# Fitting a nanobody to a rotifer DUF753 protein

The surface this nanobody covers has two parts: a helical stretch rich in leucine, with an exposed aspartate, and a neighbouring patch of strands and loops that offers both greasy side chains and hydrogen-bonding groups. It belongs to a DUF753 domain-containing protein from Bdelloidea, and the sequence may represent just one domain.

Target sequence: MCLASASAGWCYQCDSRNPRCGMQIDQTIGIDKTPCNGQCYTYLRKNILYRGCSWEHGFMTAQTTFTAVYEKDGLWLFCDTPLCNSNAAPIMDEILLSILNNP

Starting nanobody: QVQLVESGGGLVQAGGSLRLSCVVSGSVGIPLLLGWYRQAPGKQRELVAAILPSGRLHYVDSVKGRFTISKDNAKKTVYLQMNSLKPEDTADYFCNLIQWRGGIAQVWGQGTQVTVSS

The two are predicted to dock like this:
């Protein structure tokens, strides 16, 4: 029913080889931003955390924002508001607590 | 590769204290969890304390108020301060690190024995 596109407008665009682009971005100086007509993502693969716009990777339809998505050998977190991909930690805490509580 | 080396275990009387250390070496990347588990003879390994990705601390109920997990990023060391020790805390204590490497991947140390005598 809701047909609004999932457009964040702007996303952080960086990866964790920049120490300011880790699990949480605390300081934005030196962190690039990208215009985005799709969702913002945080993507964890092979111990590197990436941030950007979902359309960069072919996610042209809205993805769930309530849980992680496993695609392309990595774990994806999506969100729909400007610069929302600054902090992956709360969702990762929930995922890990679920695993620890449901062995 | 990532390696974990525990130290600080030993024999202590009930009511006493110990501090366990876990030195982390190698290419860690972005870890998902740093924690301590314990295993008594004949029992399953159980979580004791963890530092979550947010920095939030998580403890099993039986150690709350008595144990404190912490880390020193400069020394690449995770600590477990154990106060008010009880005989039921007797176990092998293991440092644990969880990574995402195409799935959940766990790294374990070799353990350090804690024995609490009455």
């Amino acid at each position: 029913m809701c047909l609004a596109s999932a457009s964040a407008g702007w996303c952080y665009q960086c990866d964790s080889r920049n120490p300011r682009c880790g699990m949480q971005i605390d300081q934005t100086i030196g962190i690039d931003k990208t215009p985005c007509n799709g969702q913002c993502y945080t993507y964890l693969r092979k111990n590197i955390l990436y941030r950007g716009c979902s359309w960069e990777h072919g996610f042209m339809t809205a993805q769930t924002t309530f849980t992680a998505v496993y695609e392309k050998d990595g774990l994806w977190l999506f969100c729909d508001t400007p610069l929302c991909n600054s902090n992956a930690a709360p969702i990762m805490d929930e995922i890990l607590l679920s695993i620890l509580n449901n062995p | 590769q990532v390696q974990l080396v525990e130290s600080g275990g030993g024999l202590v009387q009930a009511g006493g204290s110990l501090r366990l250390s876990c030195v982390v070496s190698g290419s860690v990347g972005i870890p998902l969890l740093l924690g301590w588990y314990r295993q008594a003879p004949g029992k399953q390994r159980e979580l004791v304390a963890a530092i979550l990705p947010s920095g939030r601390l998580h403890y099993v109920d039986s150690v709350k108020g008595r144990f404190t997990i912490s880390k020193d990023n400069a020394k690449k060391t995770v600590y477990l301060q154990m106060n008010s020790l009880k005989p039921e805390d007797t176990a092998d204590y293991f440092c644990n690190l969880i990574q995402w490497r195409g799935g959940i991947a766990q790294v374990w140390g070799q353990g350090t024995q804690v024995t609490v005598s009455s």

All structures and binding effects here are computed, and only experiments could confirm them. Numbering runs sequentially along each chain rather than following an antibody scheme, and CDR1 to CDR3 are the nanobody's binding loops. Each round edits the baseline, the best design so far, which at first is the starting nanobody. Edited residues always belong to the binder.

## Round 1

Q: Pro53 in CDR2 nestles among the target's Met23, Ala89, Met92, Asp93 and Leu96, while Trp100 in CDR3 lies against the target's Leu44, Tyr70, Gly74 and Leu75. Do Pro53Ala and Trp100Tyr favour or disfavour predicted binding?

A: They disfavour it. Tyr100 keeps tryptophan's partners, but Ala53 retains only the packing against Met92, with a backbone hydrogen bond to Asp93. Losing the proline ring's snug fit is the likelier cost.

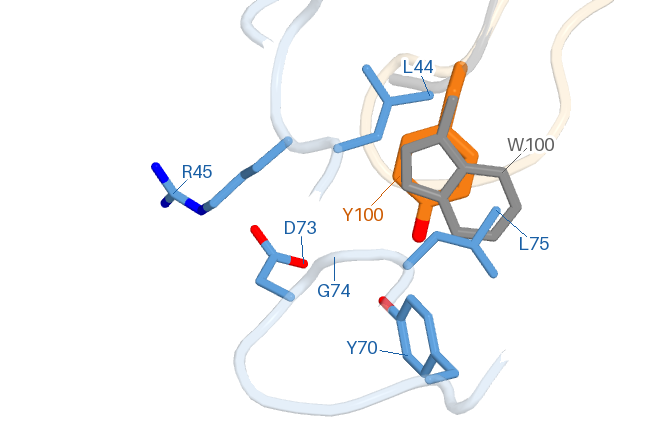
Trp100Tyr near target Leu44, Tyr70, Gly74 and Leu75, with the old side chain gray, the new one orange and target residues blue. Only one of the repeated predictions is pictured each time, with dashes for its possible hydrogen bonds; the text counts only contacts that most of the models share.

## Round 2

Q: Ser54 in CDR2 hydrogen-bonds to the target's Asp93, and Gly102 in CDR3 grazes its Tyr70 and Asp73. Would you expect Ser54Phe and Gly102Ala to loosen the binder's hold?

A: No, the predicted hold is about the same, so the baseline stays. The binder shifts, bringing Phe54 against the target's Ser16, Met23, Leu44, Asn47, Ile48 and Leu49, while Ala102 has no steady partner. New greasy contact may offset the lost bonds to Asp93.

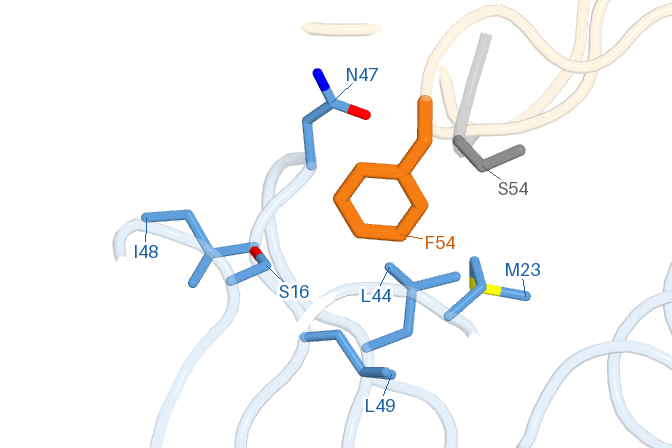
Ser54Phe with target Met23, Leu44, Asn47 and Leu49, the old binder laid onto the new pose.

## Round 3

Q: Leu32 in CDR1 rests against the target's Leu44 and Leu96, and Gly102 skims its Tyr70 and Asp73. What is the predicted effect of Leu32Lys and Gly102Tyr on binding?

A: Negative, and strongly so. The binder can no longer be placed with confidence. A charge between leucines is probably costly, though the bulky tyrosine could also interfere.

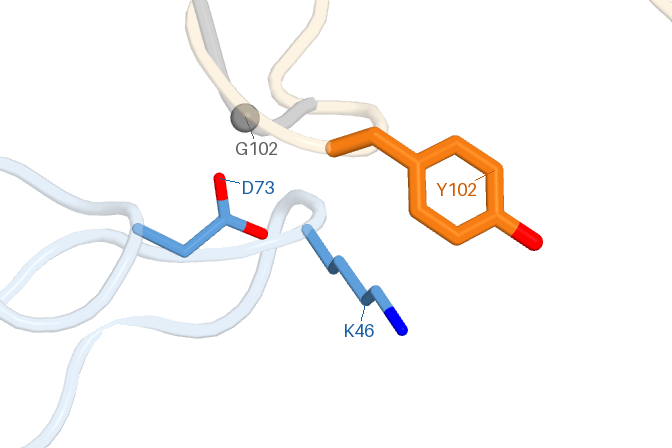
Gly102Tyr near target Lys46 and Asp73.

## Round 4

Q: Leu52 in CDR2 lies along the target's Asp93 and Leu97, and Ile104 in CDR3 meets its Ile99. Does predicted binding survive Leu52Arg and Ile104Tyr intact?

A: No, it weakens sharply, and no reliable pose emerges. Both edits bring polar groups to a largely greasy helix face, which may be the trouble.

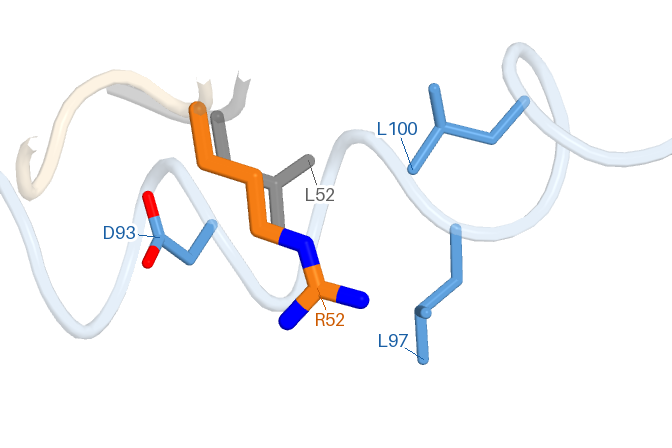
Leu52Arg near target Asp93, Leu97 and Leu100.

## Round 5

Q: Gly29 in CDR1 brushes the target's Asn47, and Leu52 contacts its Asp93 and Leu97. Do Gly29Tyr and Leu52Ile bring stronger predicted binding than the baseline's?

A: No, it is far weaker, and the pose is uncertain. Isoleucine branches closer to the backbone than leucine and may fit poorly, or the loop may need glycine's flexibility.

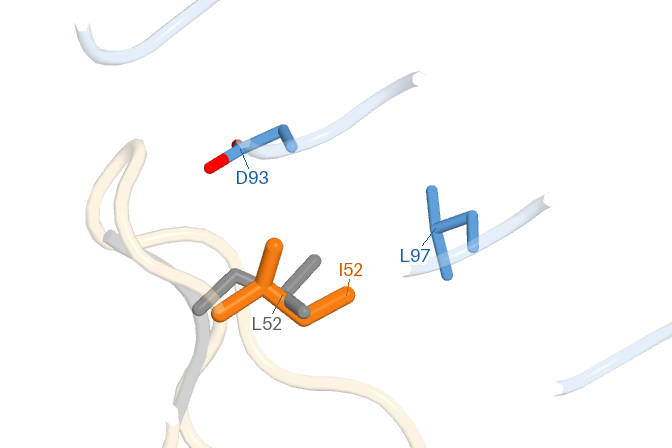
Leu52Ile beside target Asp93 and Leu97, the variant laid onto the earlier design's pose.

## Round 6

Q: Leu32 touches the target's Leu44 and Leu96, and Pro53 fills the hollow between its Met23 and the helix. Do Leu32Ile and Pro53Gln favour or disfavour predicted binding?

A: They strongly disfavour it. The binder moves, with Ile32 now against the target's Met23, Met92 and Leu96, and Gln53 reaching only Ala89. A longer, polar side chain seems a poor match for proline's hollow.

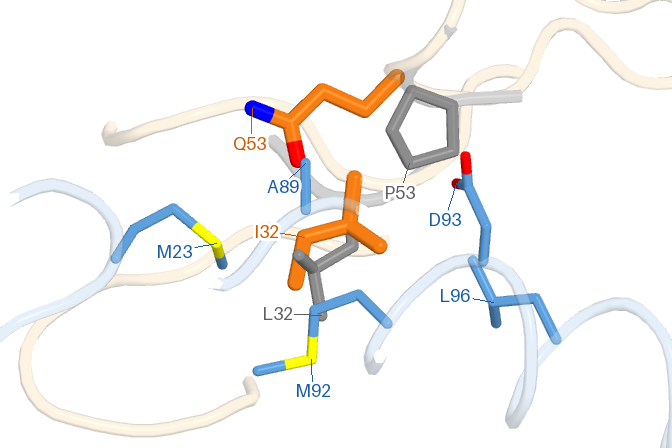
Pro53Gln and Leu32Ile with target Met23, Ala89, Met92 and Leu96, the old binder laid onto the new pose.

## Round 7

Q: In CDR3, Ile98 has no steady partner and Arg101 leans on the target's Asn47. Would you expect Ile98Leu and Arg101Thr to loosen the hold?

A: No, the predicted hold tightens, and both edits enter the baseline. Leu98 lightly touches the target's Leu96, and Thr101 its Lys46 and Asn47. The binder's Trp100 gains a hydrogen bond to the backbone of Lys46. Removing a positive charge near that lysine may help the loop settle.

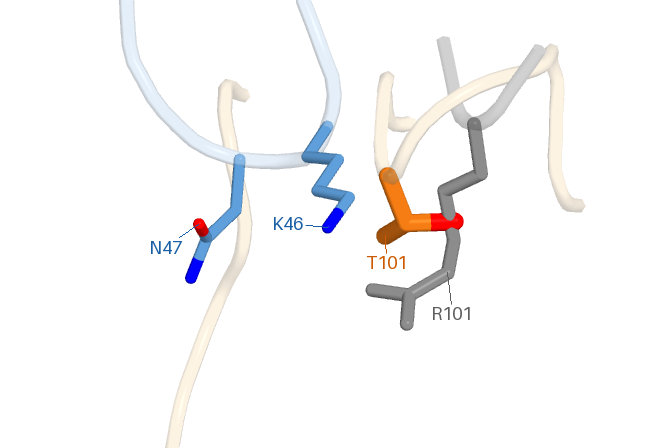
Arg101Thr beside target Lys46 and Asn47.

## Round 8

Q: In this baseline's CDR3, Gln99 has no lasting contact and Ile104 only grazes the target's Ile99. What is the predicted effect of Gln99Tyr and Ile104Phe?

A: Positive, and both are carried forward. Tyr99 also lacks a steady partner, but Phe104 settles against the target's Leu96 and Ile99, and the binder's Leu98 closes on Leu96. The larger nonpolar ring plausibly fills space that isoleucine leaves empty.

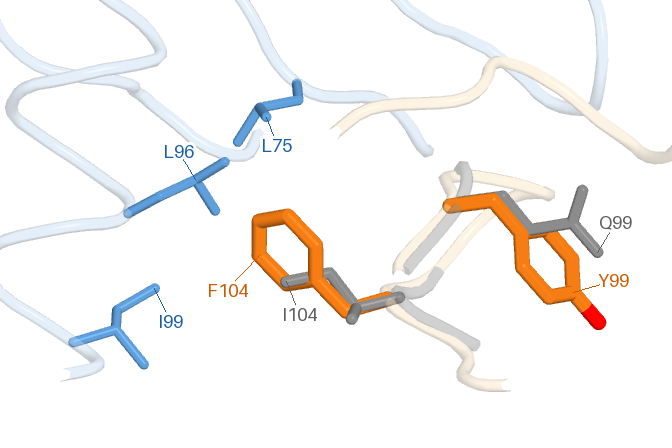
Ile104Phe and Gln99Tyr with target Leu75, Leu96 and Ile99.

## Round 9

Q: Trp100 covers the target's Leu44, Tyr70, Gly74 and Leu75 and hydrogen-bonds to the backbone at Leu44 and Lys46. Gly102 shares a backbone hydrogen bond with that lysine. Does predicted binding survive Trp100Tyr and Gly102Asp intact?

A: Yes, and it improves, so both join the baseline. Tyr100 covers the same patch and pairs its backbone with that of the target's Asn47. Asp102 barely reaches Lys46, though their opposite charges may help. Trp100Tyr also appears in round 1, so its companion edit or the surrounding loop evidently matters.

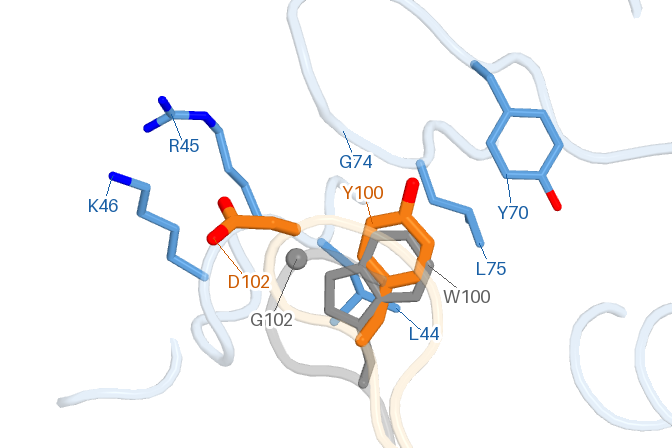
Trp100Tyr and Gly102Asp with target Leu44, Lys46, Tyr70 and Leu75.

## Round 10

Q: In CDR1, the backbone of Val28 hydrogen-bonds to the target's Asn47, and Leu33 touches its Leu96. Do Val28His and Leu33Phe bring stronger predicted binding than the baseline's?

A: No, it weakens greatly. His28 has no steady contact, and Phe33 meets the target's Leu100 instead of Leu96. The binder's Tyr99 and Tyr100 also lose their links to Asn47, suggesting that changes in CDR1 can unsettle CDR3.

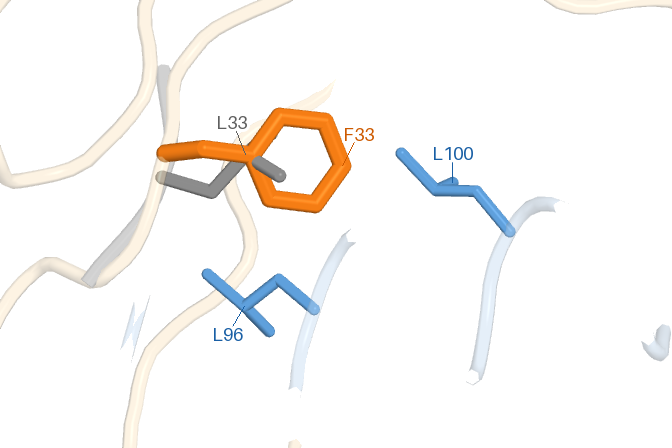
Leu33Phe near target Leu96 and Leu100.

## Round 11

Q: Ser54 hydrogen-bonds to the target's Asp93, while Thr101 rests against its Lys46 and shares a backbone hydrogen bond with it. Do Ser54Lys and Thr101Trp favour or disfavour predicted binding?

A: They heavily disfavour it, leaving no trustworthy pose. Lysine could in principle pair with aspartate, but both edits put long or bulky side chains where small ones make close bonds, and either might disrupt them.

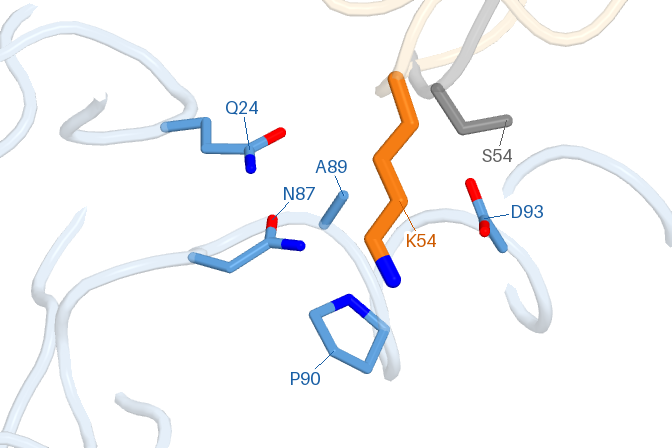
Ser54Lys near target Gln24, Asn87, Ala89 and Asp93.

## Round 12

Q: Leu33 sits against the target's Leu96, and His58 in CDR2 against its Leu97. Would you expect Leu33Gly and His58Asn to loosen the hold?

A: Yes, it is predicted to loosen. Asn58 still meets Leu97, but Gly33 hardly touches Leu96. Removing the leucine side chain probably leaves a gap over the helix.

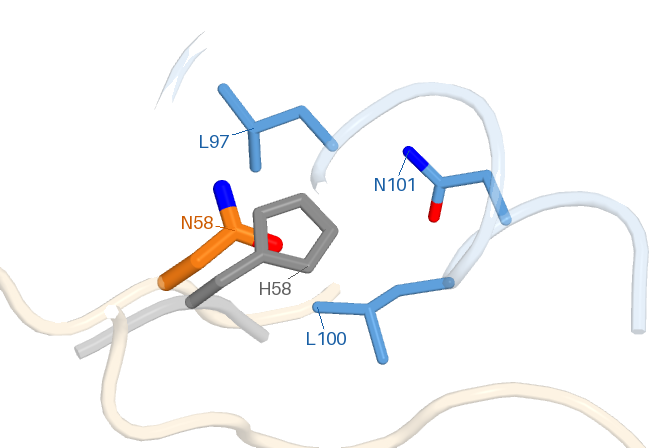
His58Asn near target Leu97, Leu100 and Asn101.

## Round 13

Q: Tyr100 spans the target's Leu44, Tyr70, Gly74 and Leu75, and Thr101 adjoins its Lys46. What is the predicted effect of Tyr100Ile and Thr101Arg?

A: Negative, by a wide margin. Ile100 contacts the target's Leu44, Arg45 and Lys46, abandoning the rest of the patch and the backbone bond to Asn47. Arg101 keeps the backbone bond to Lys46 but restores a positive charge beside it. Isoleucine, although greasy, seems to lack the ring's reach.

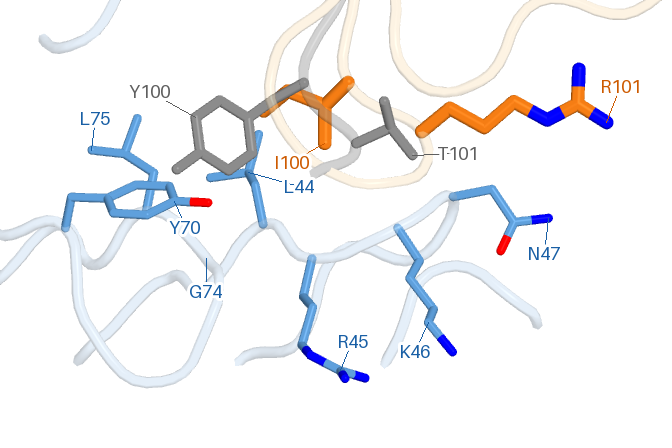
Tyr100Ile and Thr101Arg with target Leu44, Lys46, Asn47 and Tyr70.

## Round 14

Q: Pro53 occupies its hollow by the target's Met23 and Met92, and Phe104 now lies against the target's Tyr70, Leu75 and Ile99. Does predicted binding survive Pro53Gly and Phe104Leu intact?

A: No, it falls steeply, and the binder's position is in doubt. Both edits remove nonpolar bulk, and glycine probably also frees a loop that proline holds rigid.

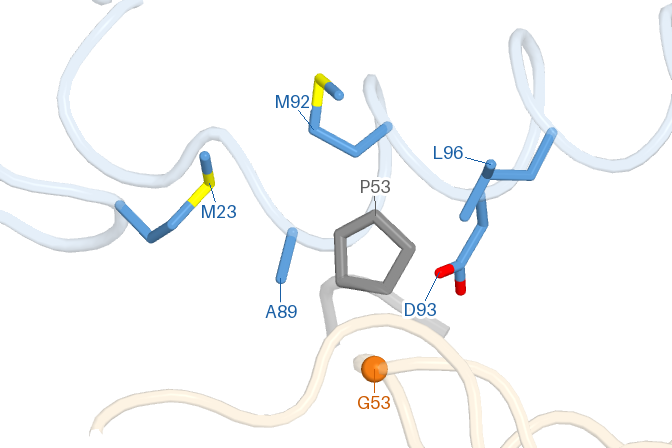
Pro53Gly with target Met23, Ala89, Met92, Asp93 and Leu96.

## Round 15

Q: Ile30 in CDR1 touches the target's Ser16, Leu44 and Leu49, and Tyr100 covers the patch from its Leu44 to Tyr70 and Leu75. Do Ile30Leu and Tyr100Trp bring stronger predicted binding than the baseline's?

A: No, it weakens. Leu30 trades Ser16 and Leu44 for the target's Met23. Trp100 keeps most of the patch, but the binder's Phe104 loses Tyr70 and Leu75. The larger ring may crowd its neighbour, or the change in CDR1 may be responsible.

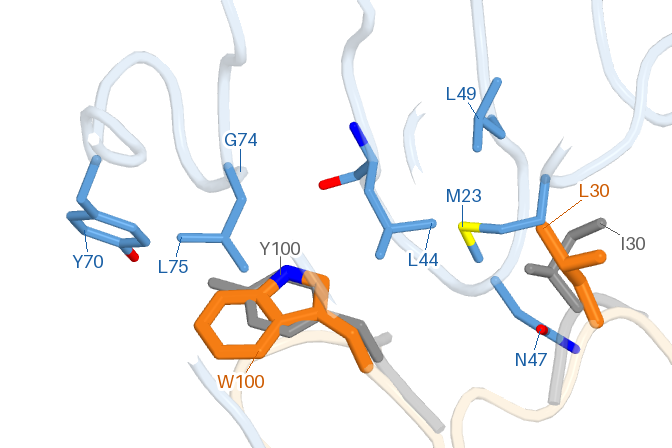
Tyr100Trp and Ile30Leu with target Met23, Leu44, Leu49, Tyr70 and Leu75.

## Round 16

Q: Pro53 fits between the target's Met23 and the helix, and Asp102 just brushes the target's Lys46. Do Pro53Arg and Asp102Ser favour or disfavour predicted binding?

A: They strongly disfavour it, and no dependable pose is found. Arginine is probably too long and too charged for the hollow, although losing aspartate's charge could contribute.

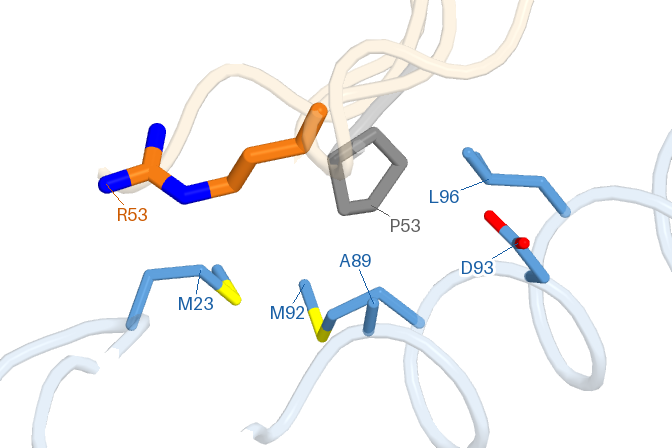
Pro53Arg with target Met23, Ala89, Met92, Asp93 and Leu96.

## Round 17

Q: Tyr100 covers its patch and shares a backbone bond with the target's Asn47, while Gly103 in CDR3 has no steady partner. Would you expect Tyr100Trp and Gly103Asp to loosen the hold?

A: Yes, the predicted hold loosens. Trp100 fills the same patch but hydrogen-bonds to the backbone of the target's Leu44 rather than Asn47, and the binder's Val28 and Tyr99 also lose Asn47. Asp103 makes no lasting contact, so any effect it has may come through loop shape or charge.

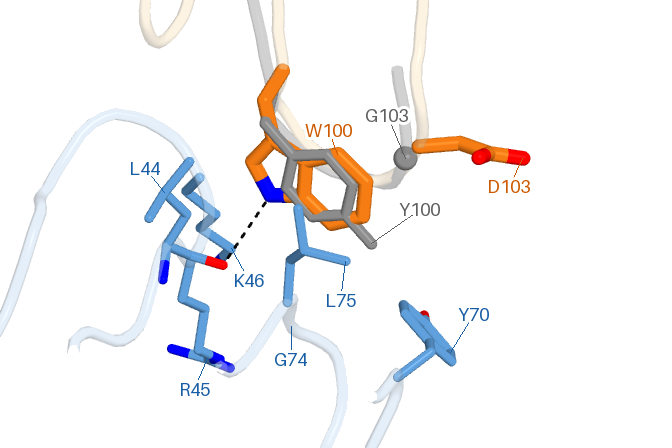
Tyr100Trp and Gly103Asp with target Leu44, Lys46, Tyr70 and Leu75.

## Round 18

Q: Gly29 skims the target's Asn47, and Tyr100 lies across its Leu44, Tyr70, Gly74 and Leu75. What is the predicted effect of Gly29Ser and Tyr100Thr?

A: Negative, and markedly so. Both new residues hydrogen-bond to the backbone of Asn47, but Thr100 keeps only Leu44 from the patch. Extra hydrogen bonds apparently cannot replace the ring's packing.

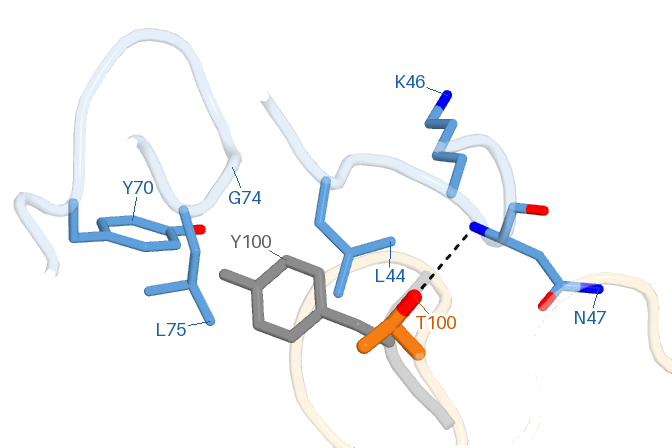
Tyr100Thr with target Leu44, Asn47, Tyr70 and Leu75.

## Round 19

Q: Tyr100 and Phe104 share the target's Tyr70 and Leu75, and Phe104 also reaches its Ile99. Does predicted binding survive Tyr100Lys and Phe104Tyr intact?

A: No, it weakens severely. Lys100 holds on to the target's Leu44 and the Asn47 backbone, and Tyr104 scarcely touches Ile99. Neither covers Tyr70 or Leu75, suggesting that this greasy spot is ill suited to lysine's charge or to a hydroxyl at position 104.

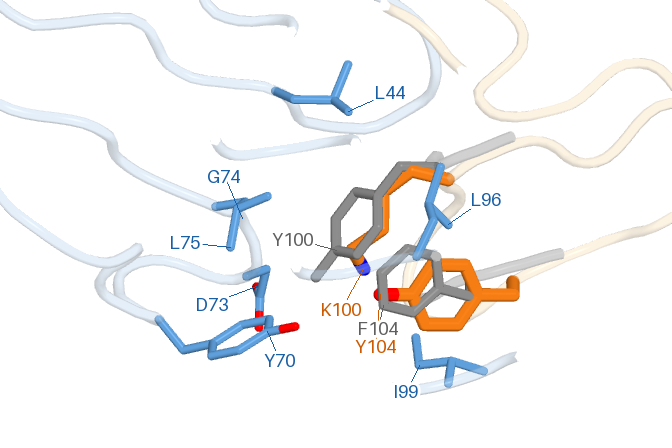
Tyr100Lys and Phe104Tyr with target Leu44, Tyr70, Leu75 and Ile99.

## What this target wants

The best design is the baseline from round 9, with a confidently modelled interface and predicted binding far better than at the start. It carries Ile98Leu, Gln99Tyr, Trp100Tyr, Arg101Thr, Gly102Asp and Ile104Phe, all in CDR3.

Final nanobody: QVQLVESGGGLVQAGGSLRLSCVVSGSVGIPLLLGWYRQAPGKQRELVAAILPSGRLHYVDSVKGRFTISKDNAKKTVYLQMNSLKPEDTADYFCNLLYYTDGFAQVWGQGTQVTVSS

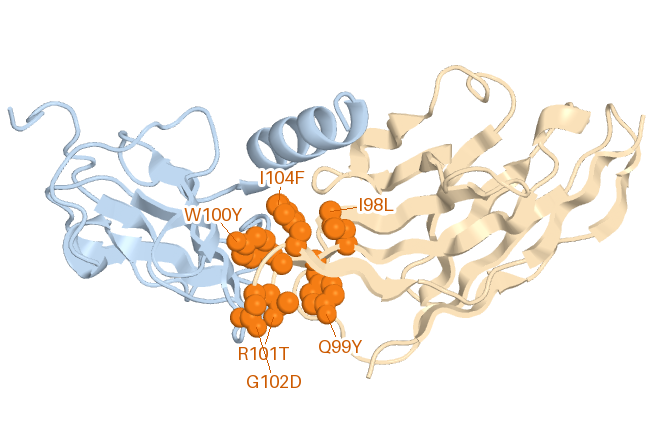
The final complex, with the target pale blue, the binder pale orange and side chains that differ from the start as orange spheres.

Because the edits come in pairs, each position's role is an inference. On the strand patch, the predictions favour an aromatic ring at binder position 100, tyrosine in the best design, over the target's Leu44, Tyr70, Gly74 and Leu75. Beside it they favour Phe104, which bridges to the target's Ile99. The target's Lys46 and Asn47 suit backbone hydrogen bonds, supplied by the binder's Val28, Ile30, Tyr100 and a compact Thr101.

Along the helix, the predictions favour keeping the binder's Pro53 in its hollow and nonpolar side chains at Leu32, Leu33, Leu52 and framework Leu47, facing the target's Met92, Leu96, Leu97 and Leu100. The binder's Ser54 hydrogen-bonds to the target's Asp93, and its unedited Arg56 forms salt bridges with Asp93 and Glu94.

The predictions argue against replacing the binder's Pro53, Leu52 or Gly29, giving up the ring at position 100, placing a large side chain at 101, or putting charges against the target's greasy patches.